A lone arginine, set among acidic residues in a loop, marks this site on the DUF2442 domain-containing protein from Pedobacter. The binder is a nanobody (VHH). All structures and binding effects here are predicted by computation, and none is measured.

Target sequence: MGKIEEPWEPFDIQVLIEGKWERLLVIPDREEPKYELFDQQTSVGLVWPEKTAQGKVWCAEGLIAKALVDQAGEQIDQYYLNKPE

Starting nanobody: QVQLQESGGGLVQAGGSLRLSCAASGTTSFIYRMGWYRQAPGKEREFVATIYMSGSPRYADSVKGRFTISRDNAKNTVYLQMNSLKPEDTAVYYCAVDAIDLGPRRRPTDYWGQGTQVTVSS

In silico complex, binder last:
């Protein structure tokens, strides 16, 4: 199954918060497509994709604004699209 | 290295309660996820509950509504409150944590305790 075969390595994303670019650490879950976001060592929230009739959407839990959720989801998707083979 | 010490197991009558604790020590690694697994005799180890650093919990369907996971980030300690216990909850319960070395090679590593026995009599 795919959830154990891929490396679950942490990575960085860049997000725009109040006009300033911030670097967040993303730590993938080992079993589900869920990602915890950290500003340094402080958890910002948990985000994950879900499929809907209108396509993929990004959901969140924690104290994280919807605009940040959408940015983080896009950056996570871009990370995996750009990941070297 | 991370060292894990579980406590709180024992023998309890069905319908009773137990609280498990697991303290993590001995590292400068970043412990970001903590959880509990269990293994009954003759069965494979199974997921019970996990908790993210944010405090968000996740539970196996078989324990939802009966078990509550929590953590104290200042103490690097995770707890499992087990209520309405059933004989099928009998197992060795293992604490597990996921940690990351925040150096140049941010390598994820999991650590496991030695387990604590929970026995639920009918």
């Amino acid at each position: 199954m795919g959830k154990i075969e891929e490396p679950w390595e942490p990575f960085d994303i860049q997000v725009l918060i109040e006009g300033k670019w911030e670097r967040l650490l993303v730590i993938p879950d080992r079993e589900e497509p869920k990602y915890e976001l950290f500003d340094q060592q402080t958890s910002v929230g948990l985000v994950w994709p879900e499929k809907t009739a209108q396509g993929k959407v990004w959901c969140a839990e924690g104290l994280i604004a919807k605009a940040l959720v959408d940015q983080a989801g896009e950056q996570i998707d871009q990370y995996y699209l750009n990941k070297p083979e | 290295q991370v060292q894990l010490q579980e406590s709180g197991g024992g023998l309890v009558q069905a319908g009773g309660s137990l609280r498990l604790s697991c303290a993590a020590s001995g590292t400068t690694s970043f412990i970001y996820r903590m959880g509990w697994y269990r293994q009954a005799p003759g069965k494979e180890r199974e997921f019970v509950a996990t908790i993210y650093m944010s405090g968000s919990p996740r539970y196996a369907d078989s324990v939802k509504g009966r078990f509550t996971i929590s953590r104290d980030n200042a103490k690097n300690t995770v707890y499992l409150q087990m209520n309405s216990l059933k004989p099928e909850d009998t197992a060795v319960y293992y604490c597990a944590v996921d940690a990351i070395d925040l150096g140049p090679r941010r390598r994820p590593t999991d650590y496991w305790g030695q387990g604590t026995q929970v026995t639920v009599s009918s």

Numbering is sequential along each chain and follows no antibody scheme. Substituted residues belong to the binder, and the partners they touch belong to the target. Each variant is made from and compared with the baseline, the best design so far.

## Variant 1: F30L

F30 in CDR1 rests against target F38 and Q41. F30L scores level with the baseline and is not kept. Leucine loses Q41 but still meets F38, so an aromatic ring seems unnecessary here.

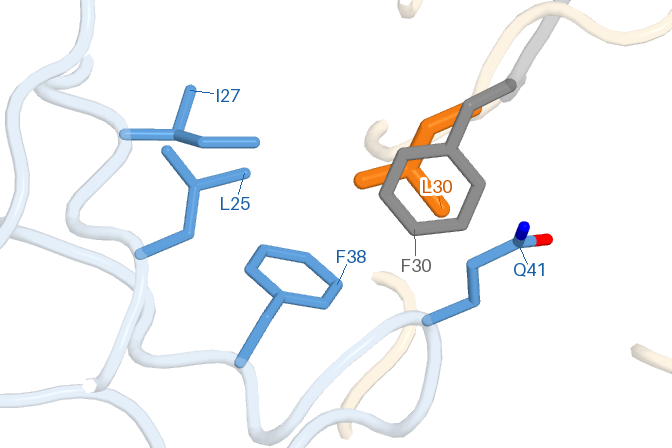
F30L near target F38 and Q41, with the old side chain gray, the new one orange and target residues blue. Dashes in these pictures mark polar contacts in a single prediction; a bond that most other predictions lack is treated as absent in the text.

## Variant 2: L102I

L102I moves the branch point of a CDR3 side chain touching target Q41. The calculation has no preference, and leucine stays. Isoleucine makes no lasting contact, suggesting that this one matters little or that new salt bridges elsewhere compensate.

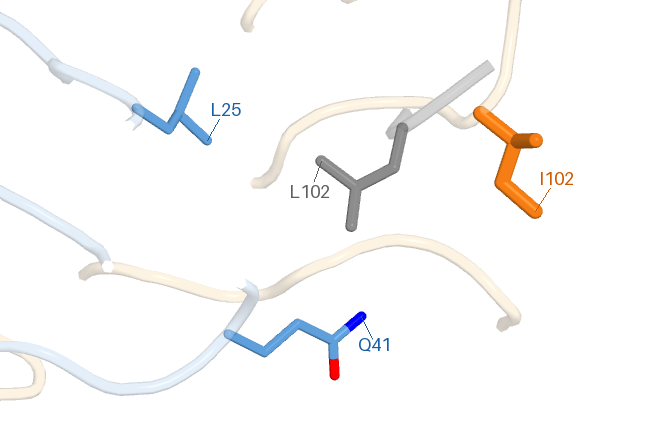
L102I beside target L25 and Q41.

## Variant 3: P108K

P108K replaces a CDR3 proline lying against target P10. The result is a tie, so the baseline stands. Lysine keeps P10, reaches W8 and hydrogen bonds to the backbone of W8 and P28, yet these additions bring no predicted benefit.

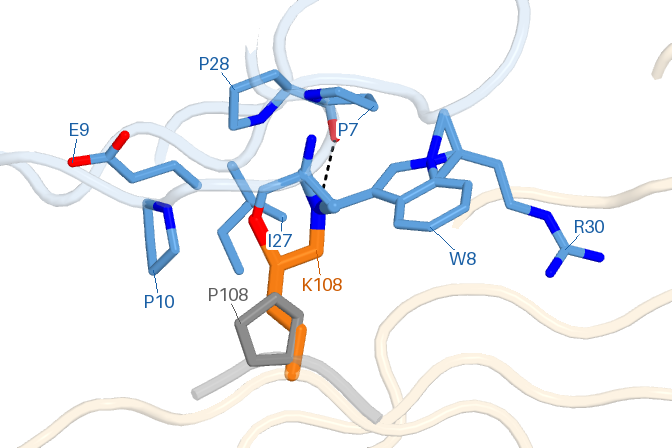
P108K among target W8, P10 and P28.

## Variant 4: Y32F

Y32F removes the hydroxyl from a CDR1 ring touching target I27. It is favored by the calculation and becomes the baseline. Phenylalanine meets W8 as well as I27, and the less polar ring probably suits these hydrophobic neighbors. Nearby, binder D110 gains a salt bridge to target R30, while binder R33 trades its bridge to D29 for a hydrogen bond to the P28 backbone.

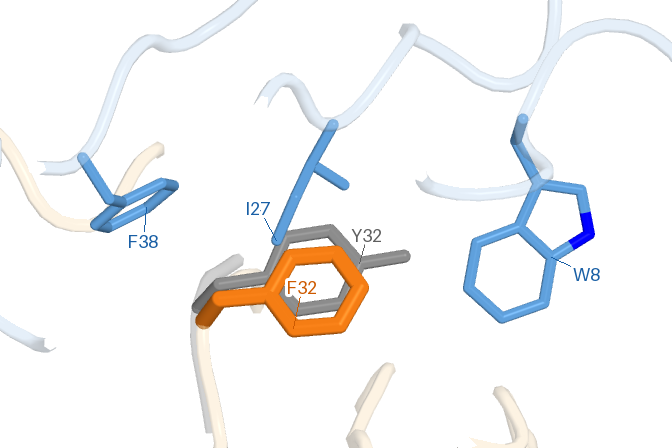
Y32F with target W8, I27 and F38.

## Variant 5: F32I, R58L

F32I replaces the ring against target W8 and I27, while R58L removes a CDR2 charge paired with D29, E31 and E32. Together they score about even with the baseline and are dropped. I32 adds F38, L58 touches E32, and binder Y37 and F47 meet target E31, possibly offsetting the lost salt bridges.

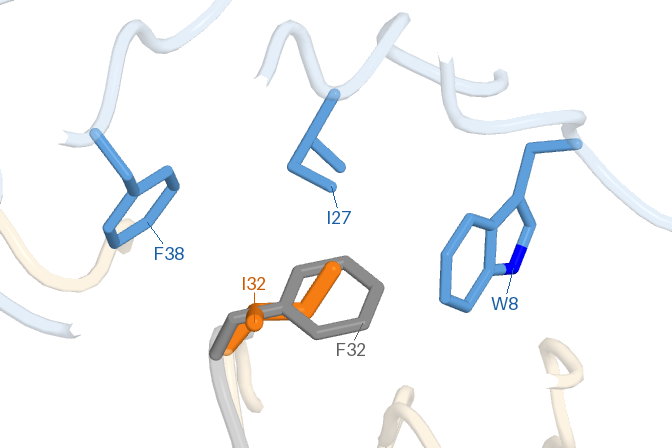
F32I with target W8, I27 and F38.

## Variant 6: P108I

P108 now touches target W8 and P10. P108I is neither favored nor disfavored, and proline remains. Isoleucine keeps the same partners, consistent with a tolerant position.

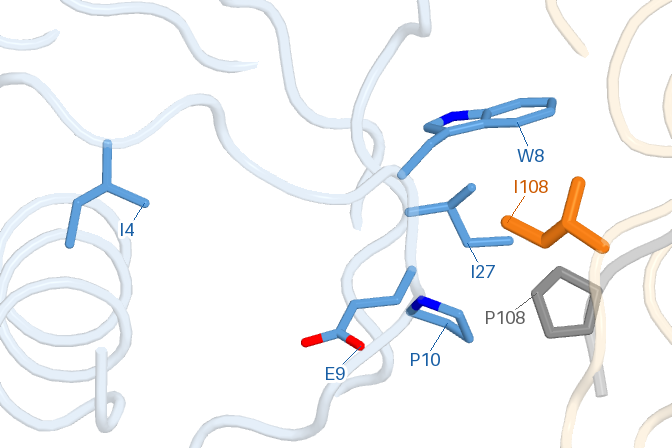
P108I beside target W8 and P10.

## Variant 7: F30Y

F30Y adds a hydroxyl to the ring contacting target F38 and Q41. It scores below the baseline and is discarded. Tyrosine hydrogen bonds to the Q41 backbone but leaves F38. Phenylalanine and leucine both hold that hydrophobic contact, which appears to be worth more.

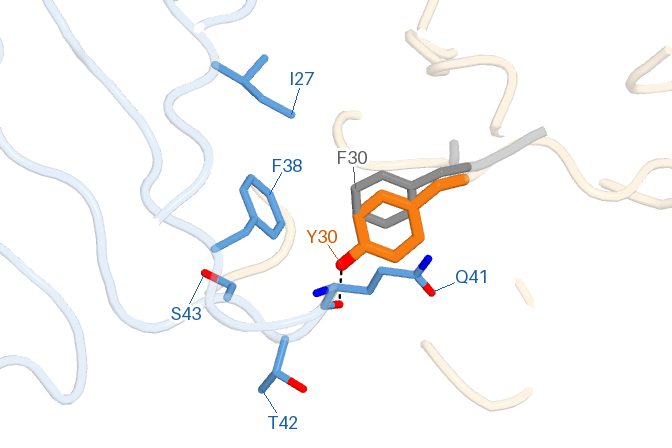
F30Y near target F38, Q41 and S43.

## Variant 8: M53F, S54K, D98G

M53 lies against target F38 and S43, and both it and S54 hydrogen bond through their backbones to E36. D98 touches W8 and pairs with R30. Combining M53F, S54K and D98G is strongly disfavored, and the baseline holds. No reliable binding arrangement emerges, so contacts cannot assign the blame.

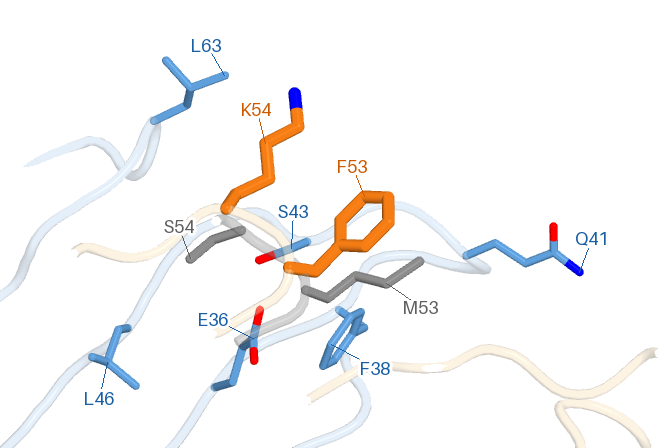
M53F and S54K with target E36, F38 and S43.

## Variant 9: Y52E, S54R, D98T

Y52E replaces a CDR2 tyrosine that hydrogen bonds to target D29 and touches L46. S54R and D98T alter the partners of E36 and R30. This variant scores far below the baseline and is dropped. Its placement is uncertain, though an acid near D29 and loss of the R30 salt bridge are plausible costs.

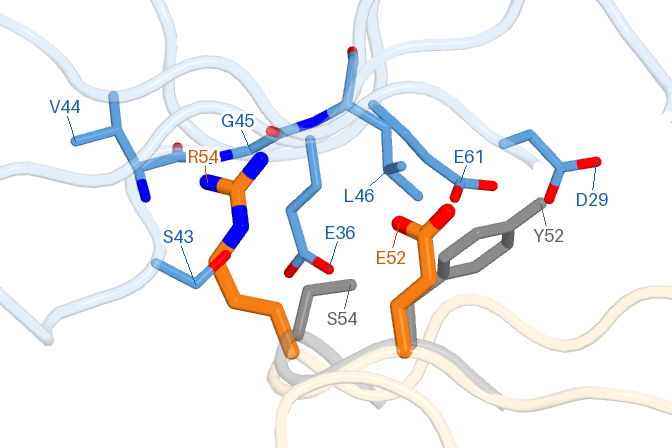
Y52E and S54R, laid onto the earlier design's pose, near target D29, E36 and L46.

## Variant 10: M53Y

M53Y puts a ring where methionine meets target F38 and S43. The calculation sees little difference, so methionine stays. Tyrosine loses S43 but preserves F38 and the backbone bond to E36, which may be all this position needs.

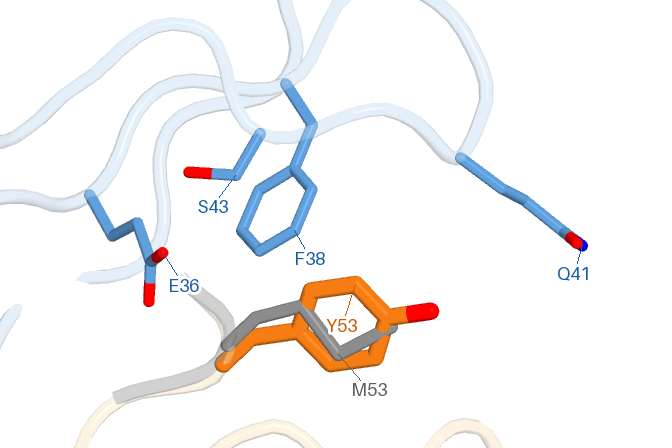
M53Y beside target E36, F38 and S43.

## Variant 11: Y52W, R58Q, D98G

Y52W enlarges the ring at target D29 and L46, R58Q removes the charge facing D29, E31 and E32, and D98G removes the acid facing R30. The calculation heavily disfavors the set, and none is kept. The nanobody cannot be placed with confidence, leaving lost charge pairing as only a possible cause.

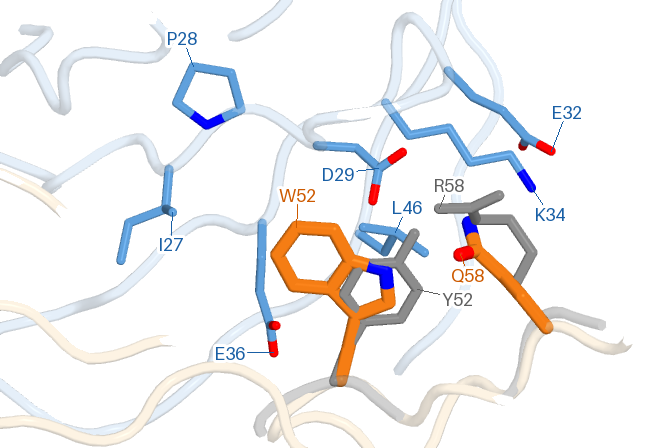
Y52W and R58Q near target D29, E32 and L46.

## Variant 12: F30L, F32K, R107Q

F30L changes the residue on target F38 and Q41, F32K the ring on W8 and I27, and R107Q an arginine that only grazes I4. The variant falls far below the baseline and is discarded. L30 keeps its partners and Q107 has none. K32 leaves W8 and pairs with D29. Since F30L alone was neutral earlier, a charge beside hydrophobic I27 is the likeliest culprit.

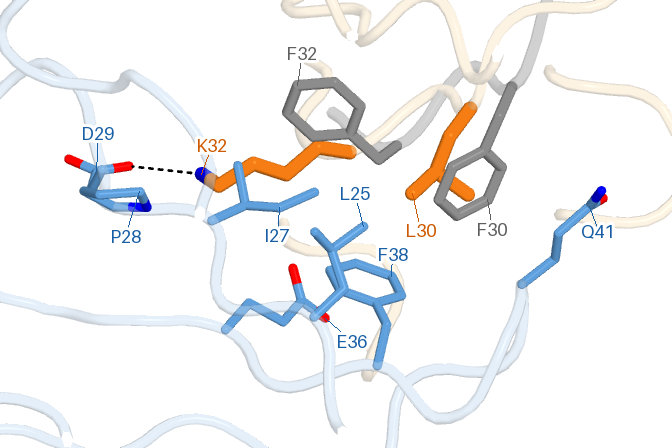
F32K and F30L with target I27, D29, F38 and Q41.

## Variant 13: F30L, S54A, D98E

F30L again alters the contact with target F38 and Q41. S54A removes a hydroxyl from a residue backbone-bonded to E36, and D98E lengthens the acid at W8 and R30. The combination scores above the baseline, and all three substitutions carry forward.

L30 keeps its partners, A54 adds contact with G45, and E98 retains R30 while leaving W8. Binder R33 regains its bridge to target D29 and no longer sits close to the like charge of R30. Closer packing and less repulsion may both help, but no substitution can be credited alone.

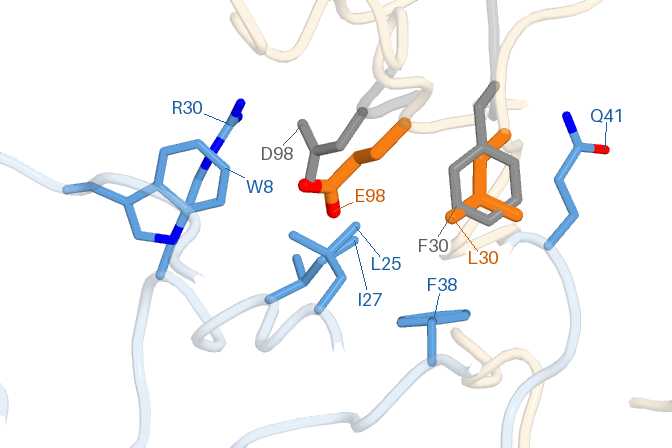
F30L and D98E with target W8, R30, F38 and Q41.

## Variant 14: Y52V, A54R, L102Y

Y52V shrinks the residue touching target D29, E36 and L46, A54R puts a long charged chain by G45, and L102Y adds a ring at Q41. The set is strongly disfavored and is not adopted. No dependable complex is predicted, though losing the tyrosine or crowding G45 could be responsible.

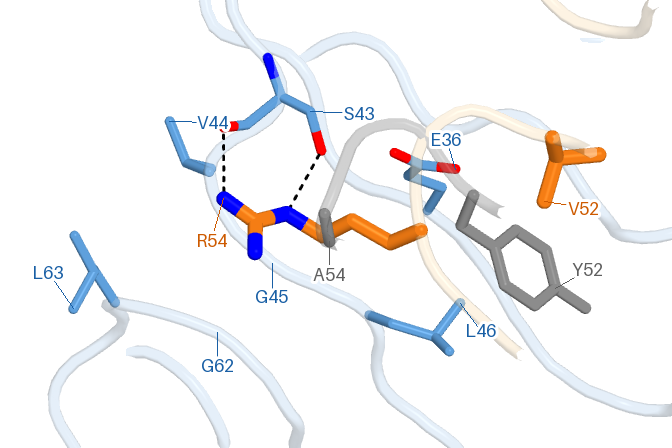
A54R and Y52V near target E36, G45 and L46.

## Variant 15: F32D, M53L

F32D replaces a ring now lying on target I27 and F38, and M53L changes the side chain on F38 and S43. The pair scores far below the baseline, which stands. L53 preserves methionine's contacts. D32 brings a negative charge onto a hydrophobic surface and close to target E36, the more likely source of the penalty.

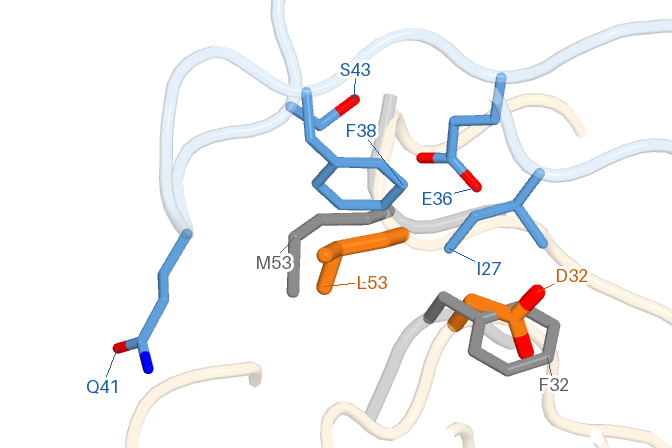
M53L and F32D with target I27, E36 and F38.

## Variant 16: S56N, L102I

S56 hydrogen bonds to target E61, and L102 touches Q41. S56N with L102I is disfavored, so neither is kept. N56 bonds to K34 and E61 and reaches L46, while I102 still meets Q41. These richer contacts do not explain the decline.

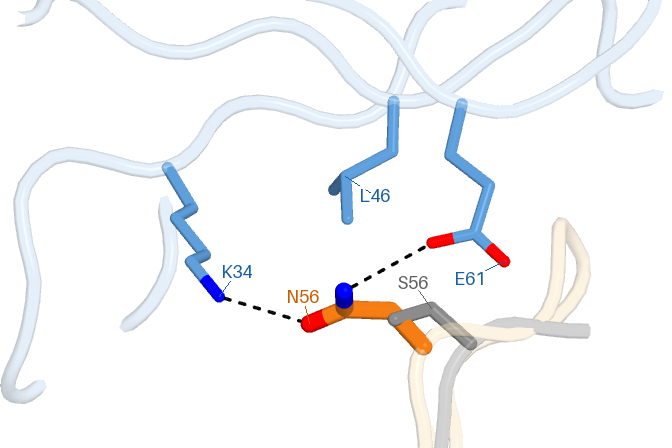
S56N among target K34, L46 and E61.

## Variant 17: A54L, R58K

A54L enlarges the side chain on target G45, and R58K exchanges the base paired with E31 and E32. The calculation favors this variant, making it the baseline. L54 spreads across S43, G45, L46, E61 and G62, while K58 keeps the salt bridges. Leucine filling the space over a glycine is the probable gain, although neither substitution is tested alone.

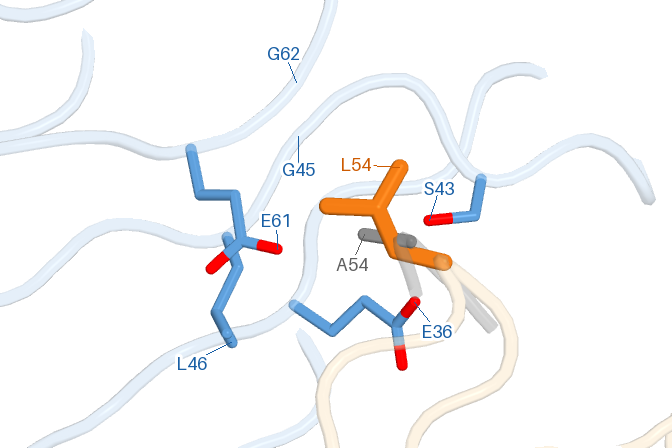
A54L with target S43, G45, L46, E61 and G62.

## Variant 18: Y52R, L54S, R105T

Y52R replaces the ring at target D29, E36 and L46, L54S shortens the leucine over G45, and R105T changes a residue with no stable partner. The result is far below the baseline and is discarded. R52 forms a salt bridge with D29, but S54 keeps only its backbone bond to E36, and binder M53 loses its own. The new charge pair apparently cannot replace the lost fit.

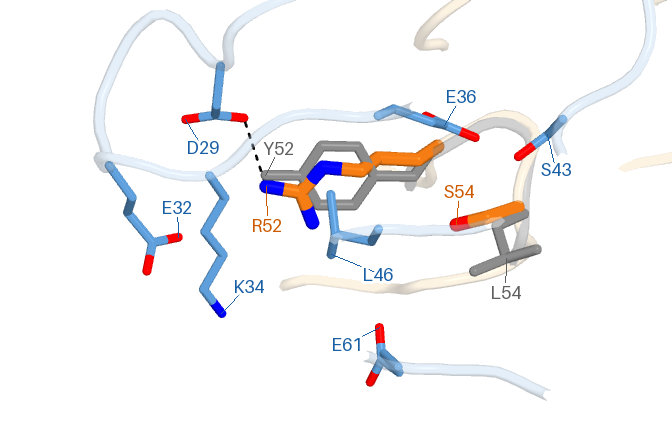
Y52R and L54S near target D29, E36 and L46.

## The resulting design

Variant 17 is the best overall and scores far above the start, with a confidently predicted interface. It carries F30L, Y32F, S54L, R58K and D98E.

Final sequence: QVQLQESGGGLVQAGGSLRLSCAASGTTSLIFRMGWYRQAPGKEREFVATIYMLGSPKYADSVKGRFTISRDNAKNTVYLQMNSLKPEDTAVYYCAVEAIDLGPRRRPTDYWGQGTQVTVSS

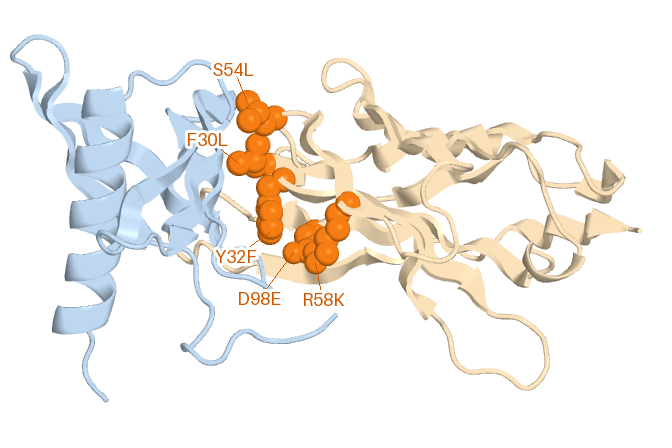
The whole final complex, with the target pale blue, the binder pale orange and side chains that differ from the start as orange spheres.

## What this target wants

The predictions favor nonpolar side chains over target W8, I27 and F38, with phenylalanine at binder position 32 and leucine or phenylalanine at 30. In CDR2 they favor Y52 bonded to target D29, leucine at 54 covering G45, and backbone bonds from 53 and 54 to E36. The charged target loop is matched by binder R33 at D29, a base at 58 facing E31 and E32, and acids at 98 and 110 facing R30. Binder positions 53 and 108 tolerate some variety.

The calculations argue against tyrosine at 30 or 32. They also suggest avoiding either charge at 32, a long basic residue at 54, replacement of Y52 and loss of the acid at 98, though that evidence comes only from combined substitutions. An added hydrogen bond or salt bridge is not enough to improve predicted binding, especially when it costs hydrophobic contact.